Q: A lone tryptophan sits in a helix at the binding site of this target, a DUF4288 domain-containing protein from Rhizobiaceae.

The target sequence is: MQTAPTLTLYTYTTAANLGEARWNDRDRADQFFEDVESAKRDLLEVRDEIAEDDETGPTAICLERIETIPMTEAAILALLNDGVGAIVHRYEIIETIDVT

The starting antibody Fv is: VH: QVQLQESGPGLVAPSQSLSITCTVSGFSLTDYDVNWVRQPPGKGLEWLGMIDNDGNTAYNSALKSRLSISKDNSKSQVFLKMNSLHTDDTARYYCARQEINNLYYWGQGTTLTVSS VL: DIVLTQSPASLSASVGETVTITCRASGNVELFLAWYQQKQGKSPQLLVYSAAFLEDGVPSRFSGSGSGTQYSLKINSLQPEDFGSYYCQHKKNKLFTFGGGTKLEIK

How should I read the comparisons?

A: Every structure and outcome here is a computer prediction, with nothing measured. Each design is made from the best so far, the incumbent, and compared with it. H: and L: mark the antibody's heavy and light chains, and residues without a prefix belong to the target. Numbering runs sequentially along each chain and follows no antibody scheme.

Q: What does L:L54Y do in CDR-L2?

A: Predicted binding is reduced. L:Leu54 hydrogen-bonds to Gln2 through its backbone, which tyrosine could also do, so that contact doesn't explain the loss. The variant has no reliable pose to inspect.

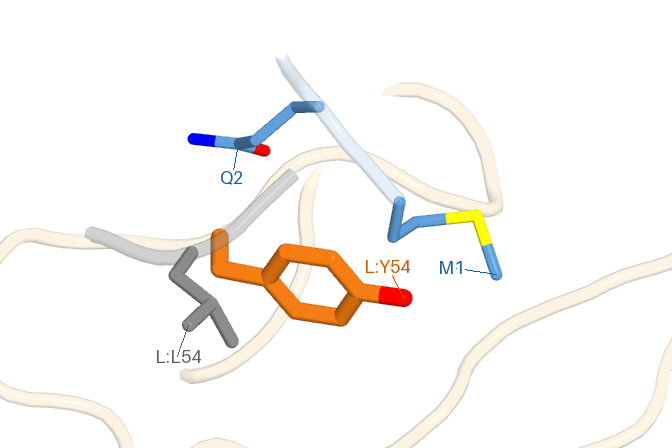
L:L54Y is shown near Met1 and Gln2, with the old side chain gray, the new one orange and target residues blue. Here and below, any dashes link polar atoms that lie close in one sampled model; the text goes by what most predictions agree on, which may be fewer bonds.

Q: And H:N53Y, in CDR-H2?

A: This is expected to be a weaker binder. H:Asn53 hydrogen-bonds to the Leu18 backbone and rests against Gly19. A bulky ring may fit poorly so close to that loop, though the new arrangement is uncertain.

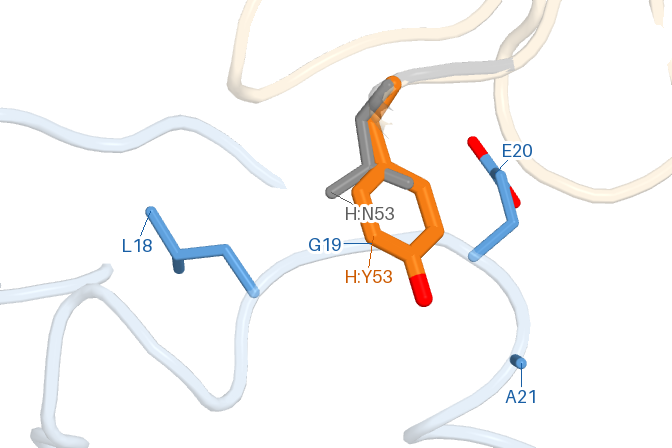
H:N53Y is laid onto the earlier pose beside Leu18, Gly19 and Glu20.

Q: What about H:I100L, in CDR-H3?

A: It reduces predicted binding. H:Ile100 nestles among Trp23, Val88 and Tyr91 while its backbone bonds to Glu20. Leucine is similarly hydrophobic but branches farther out, so shape may matter here. No dependable pose confirms that.

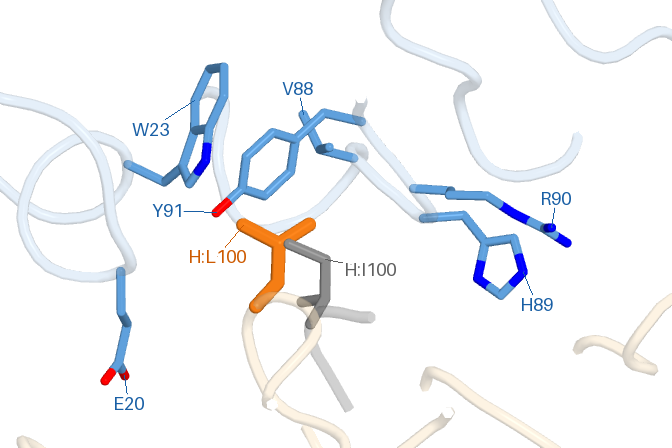
H:I100L appears among Glu20, Trp23, Val88 and Tyr91.

Q: How does the framework mutation L:Y49T fare?

A: Predicted binding is reduced. L:Tyr49 lies against Ile69 and His89, and threonine may be too short to reach them, although the variant cannot be placed with confidence.

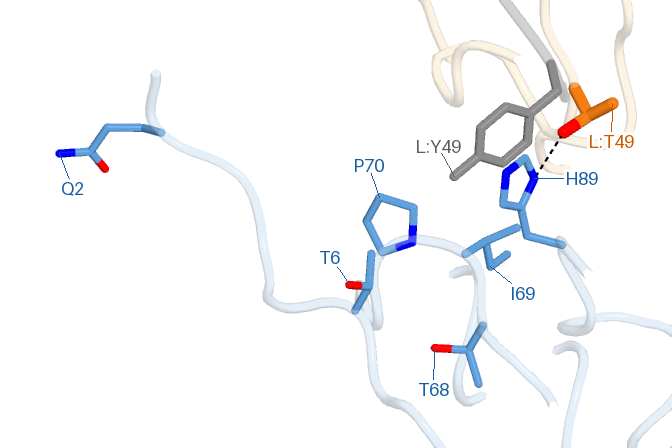
L:Y49T is shown with Ile69, Pro70 and His89.

Q: What happens with H:Y32N + H:R97K + L:Y49S?

A: A weaker binder is expected. In the incumbent, H:Tyr32 contacts Tyr91 and Ile93 and bonds to the latter's backbone, H:Arg97 grazes Tyr91, and L:Tyr49 meets Ile69 and His89. Removing both rings plausibly costs packing, but the pose is unresolved and no single mutation can be blamed.

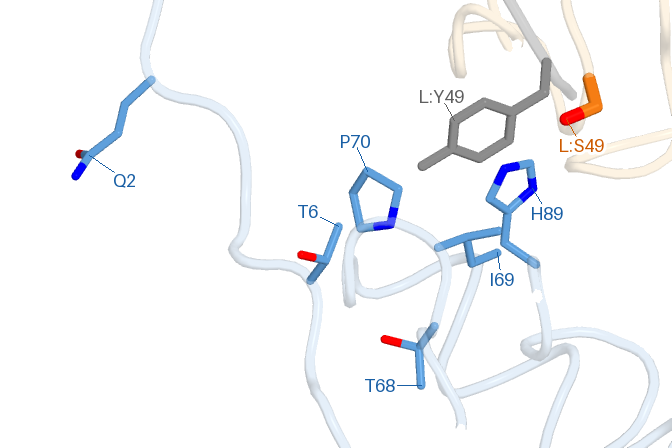
L:Y49S appears beside Ile69, Pro70 and His89.

Q: And H:E99D + H:I100P + L:E55N?

A: Together they reduce predicted binding, leaving no trustworthy pose. H:Glu99 leans on Arg90, while L:Glu55 forms a salt bridge with Arg90 and a hydrogen bond with His89. Asparagine lacks the charge for that bridge, and proline could distort the backbone where H:Ile100 bonds to Glu20.

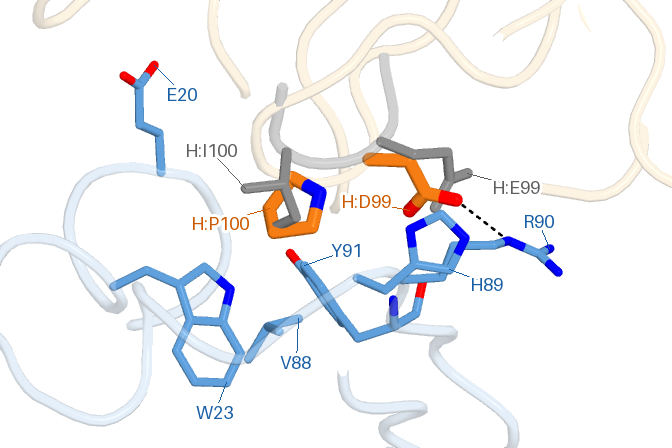
H:I100P and H:E99D are shown with Glu20, Trp23, Arg90 and Tyr91.

Q: What comes of H:E99H + L:Y49S?

A: Modelled binding is reduced. The pair alters the side chain against Arg90 and removes the ring against Ile69 and His89. Losing an acid near arginine or losing the packing could each matter, but the new contacts are unknown.

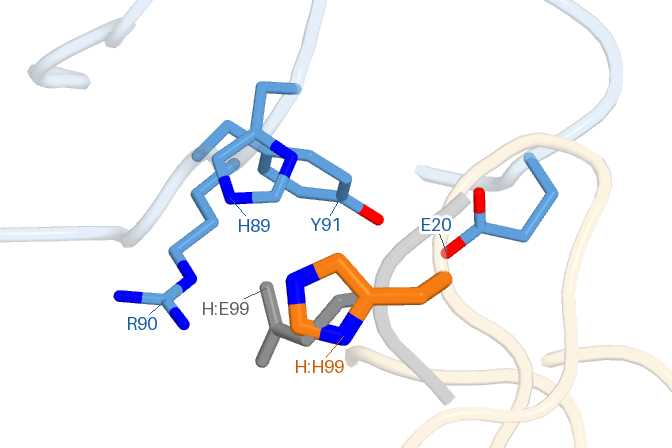
H:E99H is drawn near His89, Arg90 and Tyr91.

Q: How about H:Y104N + L:E55W?

A: This is expected to be a much weaker binder. Both original residues hold Arg90, H:Tyr104 by packing and a hydrogen bond, L:Glu55 by its salt bridge. No convincing pose emerges, but stripping that arginine of both partners is a plausible cause.

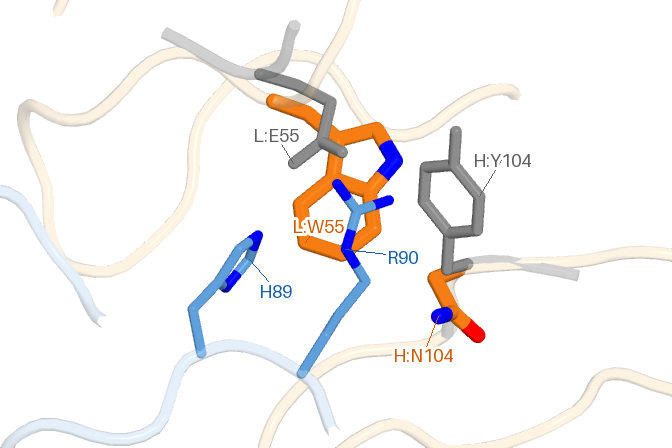
L:E55W and H:Y104N are laid onto the earlier pose beside His89 and Arg90.

Q: What does L:Y49P do?

A: It reduces predicted binding. Proline probably cannot replace the tyrosine's contact with Ile69 and His89, and it may strain the framework backbone. The geometry is too uncertain to tell.

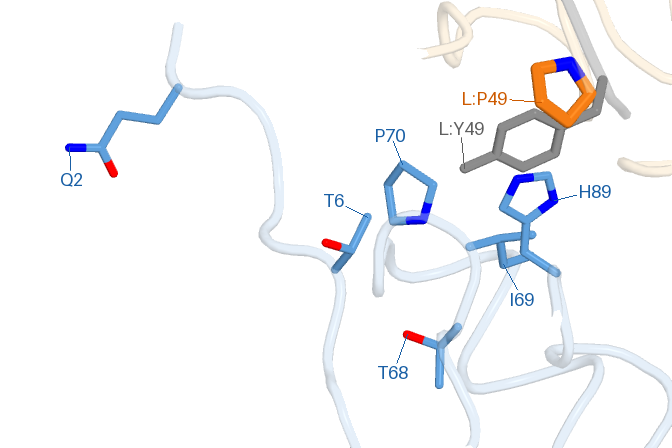
L:Y49P is shown near Ile69, Pro70 and His89.

Q: And H:I100F + L:F53Y?

A: Predicted binding is essentially unchanged, so the starting design remains the incumbent. H:Phe100 keeps the isoleucine's contacts and adds packing against Glu20 and Gly85. Where L:Phe53 touches Gln2, Ile69 and Pro70, L:Tyr53 touches Thr6 and Pro70 and bonds to the backbones of Gln2 and Ala4. The pose shifts, however, and H:Tyr32 loses its Tyr91 packing and Ile93 bond, so gains and losses may cancel.

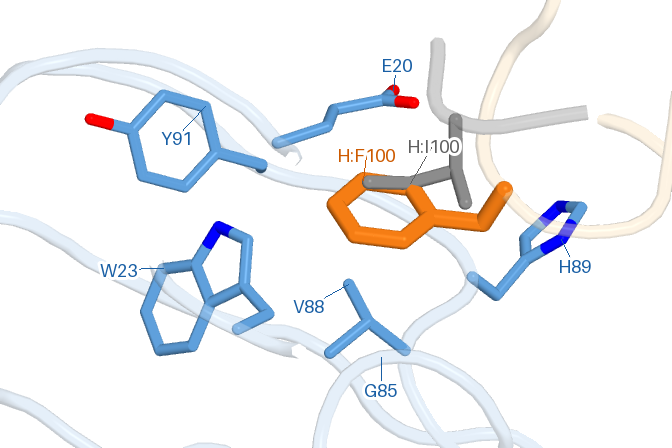
H:I100F appears among Glu20, Trp23, Gly85, Val88 and Tyr91.

Q: What about H:D31Y + H:Y32R, in CDR-H1?

A: Predicted binding is improved, and this becomes the incumbent. H:Tyr31 contacts Leu18 and Ile93, as the aspartate does. H:Arg32 still lies against Tyr91, bonds to that residue's backbone in place of Ile93's, and adds a salt bridge with Glu92. H:Arg97 also pairs with Glu92, though H:Glu99 now sits near that like charge. Both the charge pairing and a ring on hydrophobic neighbours could contribute.

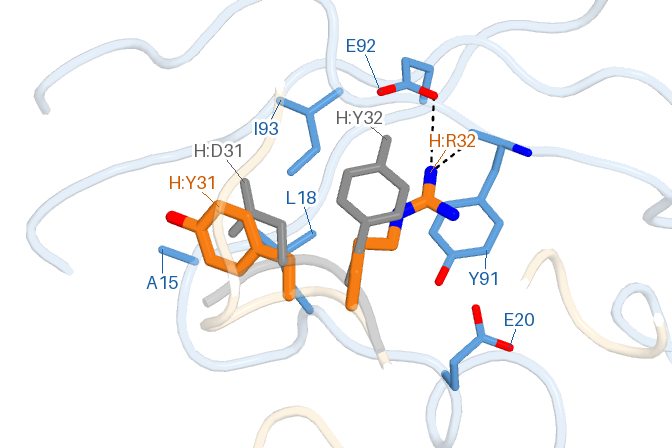
H:D31Y and H:Y32R are shown with Leu18, Tyr91, Glu92 and Ile93.

Q: How does H:R32Q + H:D33Q compare?

A: Predicted binding is greatly reduced, and the pose becomes unreliable. Neutral glutamine cannot reproduce the salt bridge from H:Arg32 to Glu92. That may be the cost, but H:Asp33, which rests against Glu20, changes too.

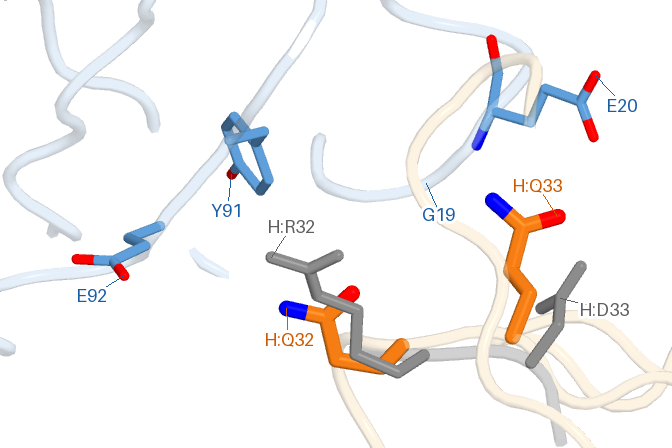
H:R32Q and H:D33Q appear beside Glu20, Tyr91 and Glu92.

Q: And H:I100V?

A: A much stronger binder is expected, and the mutation is carried forward. H:Val100 keeps the backbone bond to Glu20 and the contacts with Val88 and Tyr91, trading Trp23 for packing against Glu20 and Gly85. Meanwhile H:Tyr31 gains contact with Tyr91 and Glu64, hydrogen-bonding to the latter. Valine retains isoleucine's branching near the backbone with one carbon fewer, which may let the heavy chain seat better.

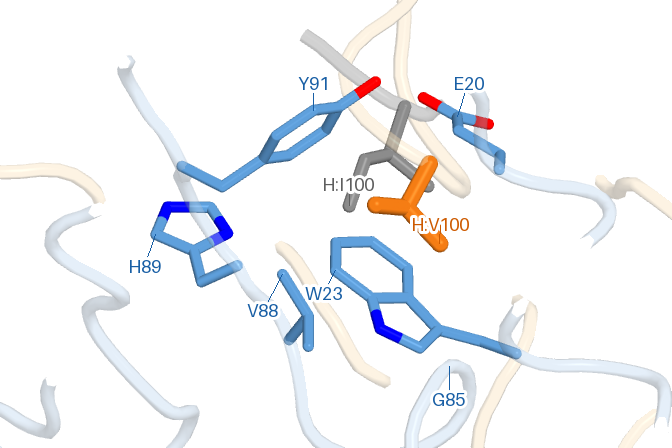
H:I100V is drawn with Glu20, Trp23, Gly85, Val88 and Tyr91.

Q: What happens with L:L31I + L:Y49L + L:K94S?

A: The combination improves predicted binding and becomes the incumbent. L:Leu31 only brushes the target, whereas L:Ile31 settles against the helical Ala75 and Ala78. L:Leu49 keeps His89 but gives up Ile69 and Pro70, so a ring is not essential there. L:Ser94 skims Asn24, where the lysine has no lasting contact. Elsewhere L:Phe53 gains His89, H:Asn53 loses its Leu18 bond, and L:Glu30 nears the like-charged Asp82. Better helix packing may help, but no mutation is isolated.

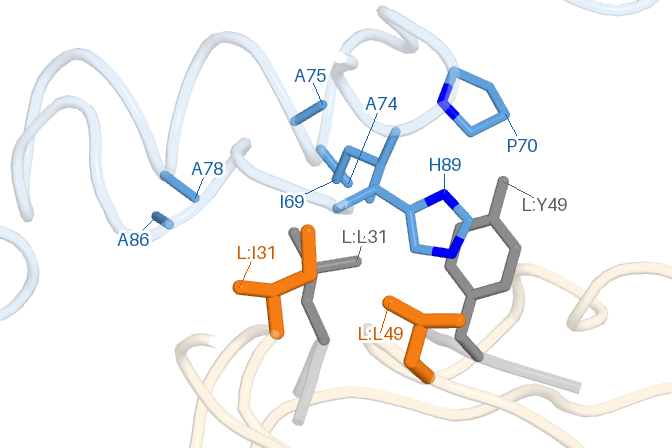
L:L31I and L:Y49L are shown with Ile69, Ala75, Ala78 and His89.

Q: What about H:Y31V + L:I31V?

A: Predicted binding is reduced. H:Val31 retains Leu18 and Ile93 but lacks the tyrosine's packing against Glu64, Tyr91 and Glu92, and its hydrogen bonds to Glu64 and the Ile93 backbone. L:Val31 keeps Ala78 and exchanges Ala75 for Asp82. New hydrogen bonds from CDR-H3 apparently fail to make up for the shorter side chains.

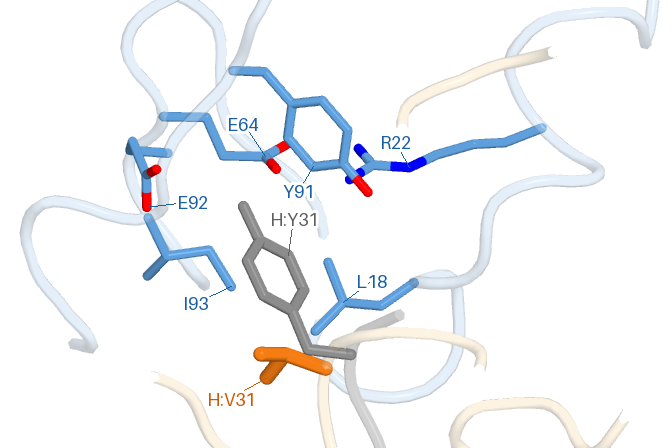
H:Y31V appears near Leu18, Glu64, Tyr91 and Ile93.

Q: And H:Y31I + H:V100H?

A: This design is expected to be a far weaker binder. H:Ile31 reaches only Leu18 and Ile93. H:His100 adds hydrogen bonds to Glu20 and the Gly85 backbone but loses Tyr91, and the bridge from H:Arg32 to Glu92 disappears. The added polar contacts seem a poor exchange for the hold on that strand, though either mutation could be responsible.

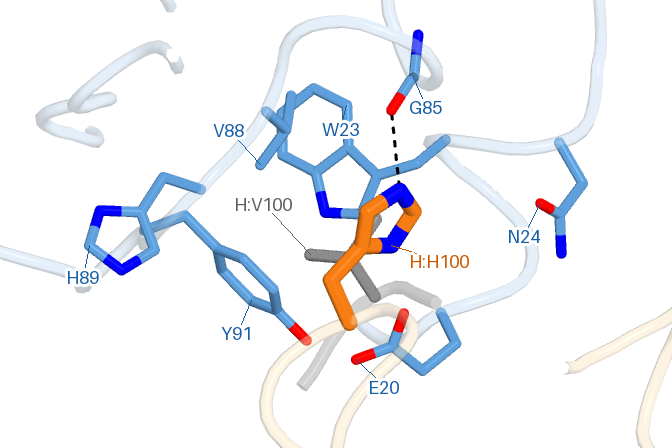
H:V100H is shown among Glu20, Trp23, Gly85 and Tyr91.

Q: How does H:Y31F + H:R32L fare?

A: Predicted binding is sharply reduced. H:Phe31 touches Leu18, Cys62 and Ile93, but has no hydroxyl and loses the tyrosine's hydrogen bonds. H:Leu32 stays against Tyr91 without bonding to it or pairing with Glu92. H:Val100 also loses its backbone bond to Glu20. Hydrophobic contact alone appears insufficient for this pair of positions.

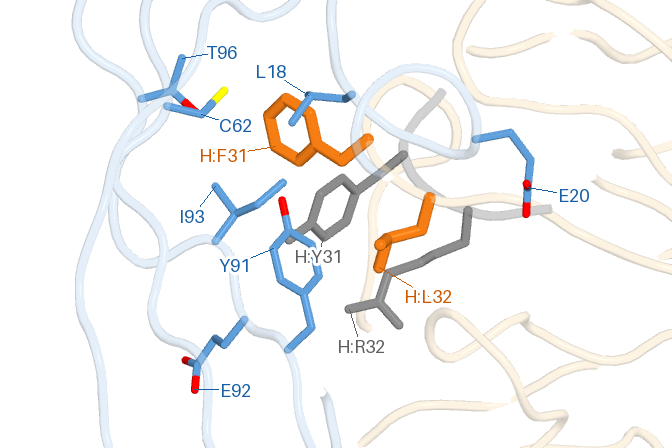
H:Y31F and H:R32L appear with Leu18, Cys62, Tyr91, Glu92 and Ile93.

Q: Which design is best overall?

A: It carries H:D31Y + H:Y32R + H:I100V + L:L31I + L:Y49L + L:K94S. It is expected to be a much stronger binder than the start, and its interface is modelled with confidence.

Its sequence is: VH: QVQLQESGPGLVAPSQSLSITCTVSGFSLTYRDVNWVRQPPGKGLEWLGMIDNDGNTAYNSALKSRLSISKDNSKSQVFLKMNSLHTDDTARYYCARQEVNNLYYWGQGTTLTVSS VL: DIVLTQSPASLSASVGETVTITCRASGNVEIFLAWYQQKQGKSPQLLVLSAAFLEDGVPSRFSGSGSGTQYSLKINSLQPEDFGSYYCQHKKNSLFTFGGGTKLEIK

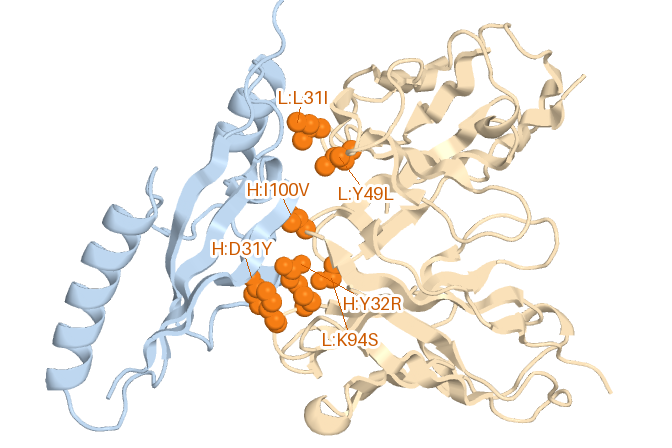
The whole complex shows the target in pale blue and the binder in pale orange, with side chains that differ from the start as orange spheres.

Q: So what does this target want from a binder?

A: The predictions favor a compact, branched hydrophobic residue, H:Val100, in the patch formed by Trp23, Gly85, Val88 and Tyr91, with its backbone bonded to Glu20. That is the only gain traced to a single mutation. In CDR-H1 they favor side chains that combine packing with polar bonds: H:Tyr31 reaching Glu64 and Ile93, and positively charged H:Arg32 meeting Tyr91 and Glu92.

On the light chain, they favor hydrophobic L:Ile31 against the helical alanines, a sizeable side chain such as L:Leu49 against His89, and acids near Arg90, where L:Glu55 and L:Asp56 both form salt bridges. Much of that evidence comes from combined mutations and modelled contacts.

The predictions argue against H:Leu100, H:Tyr53 and L:Tyr54, against small polar residues or proline in place of L:Leu49, and against combinations that strip the charged partners from Arg90 or Glu92.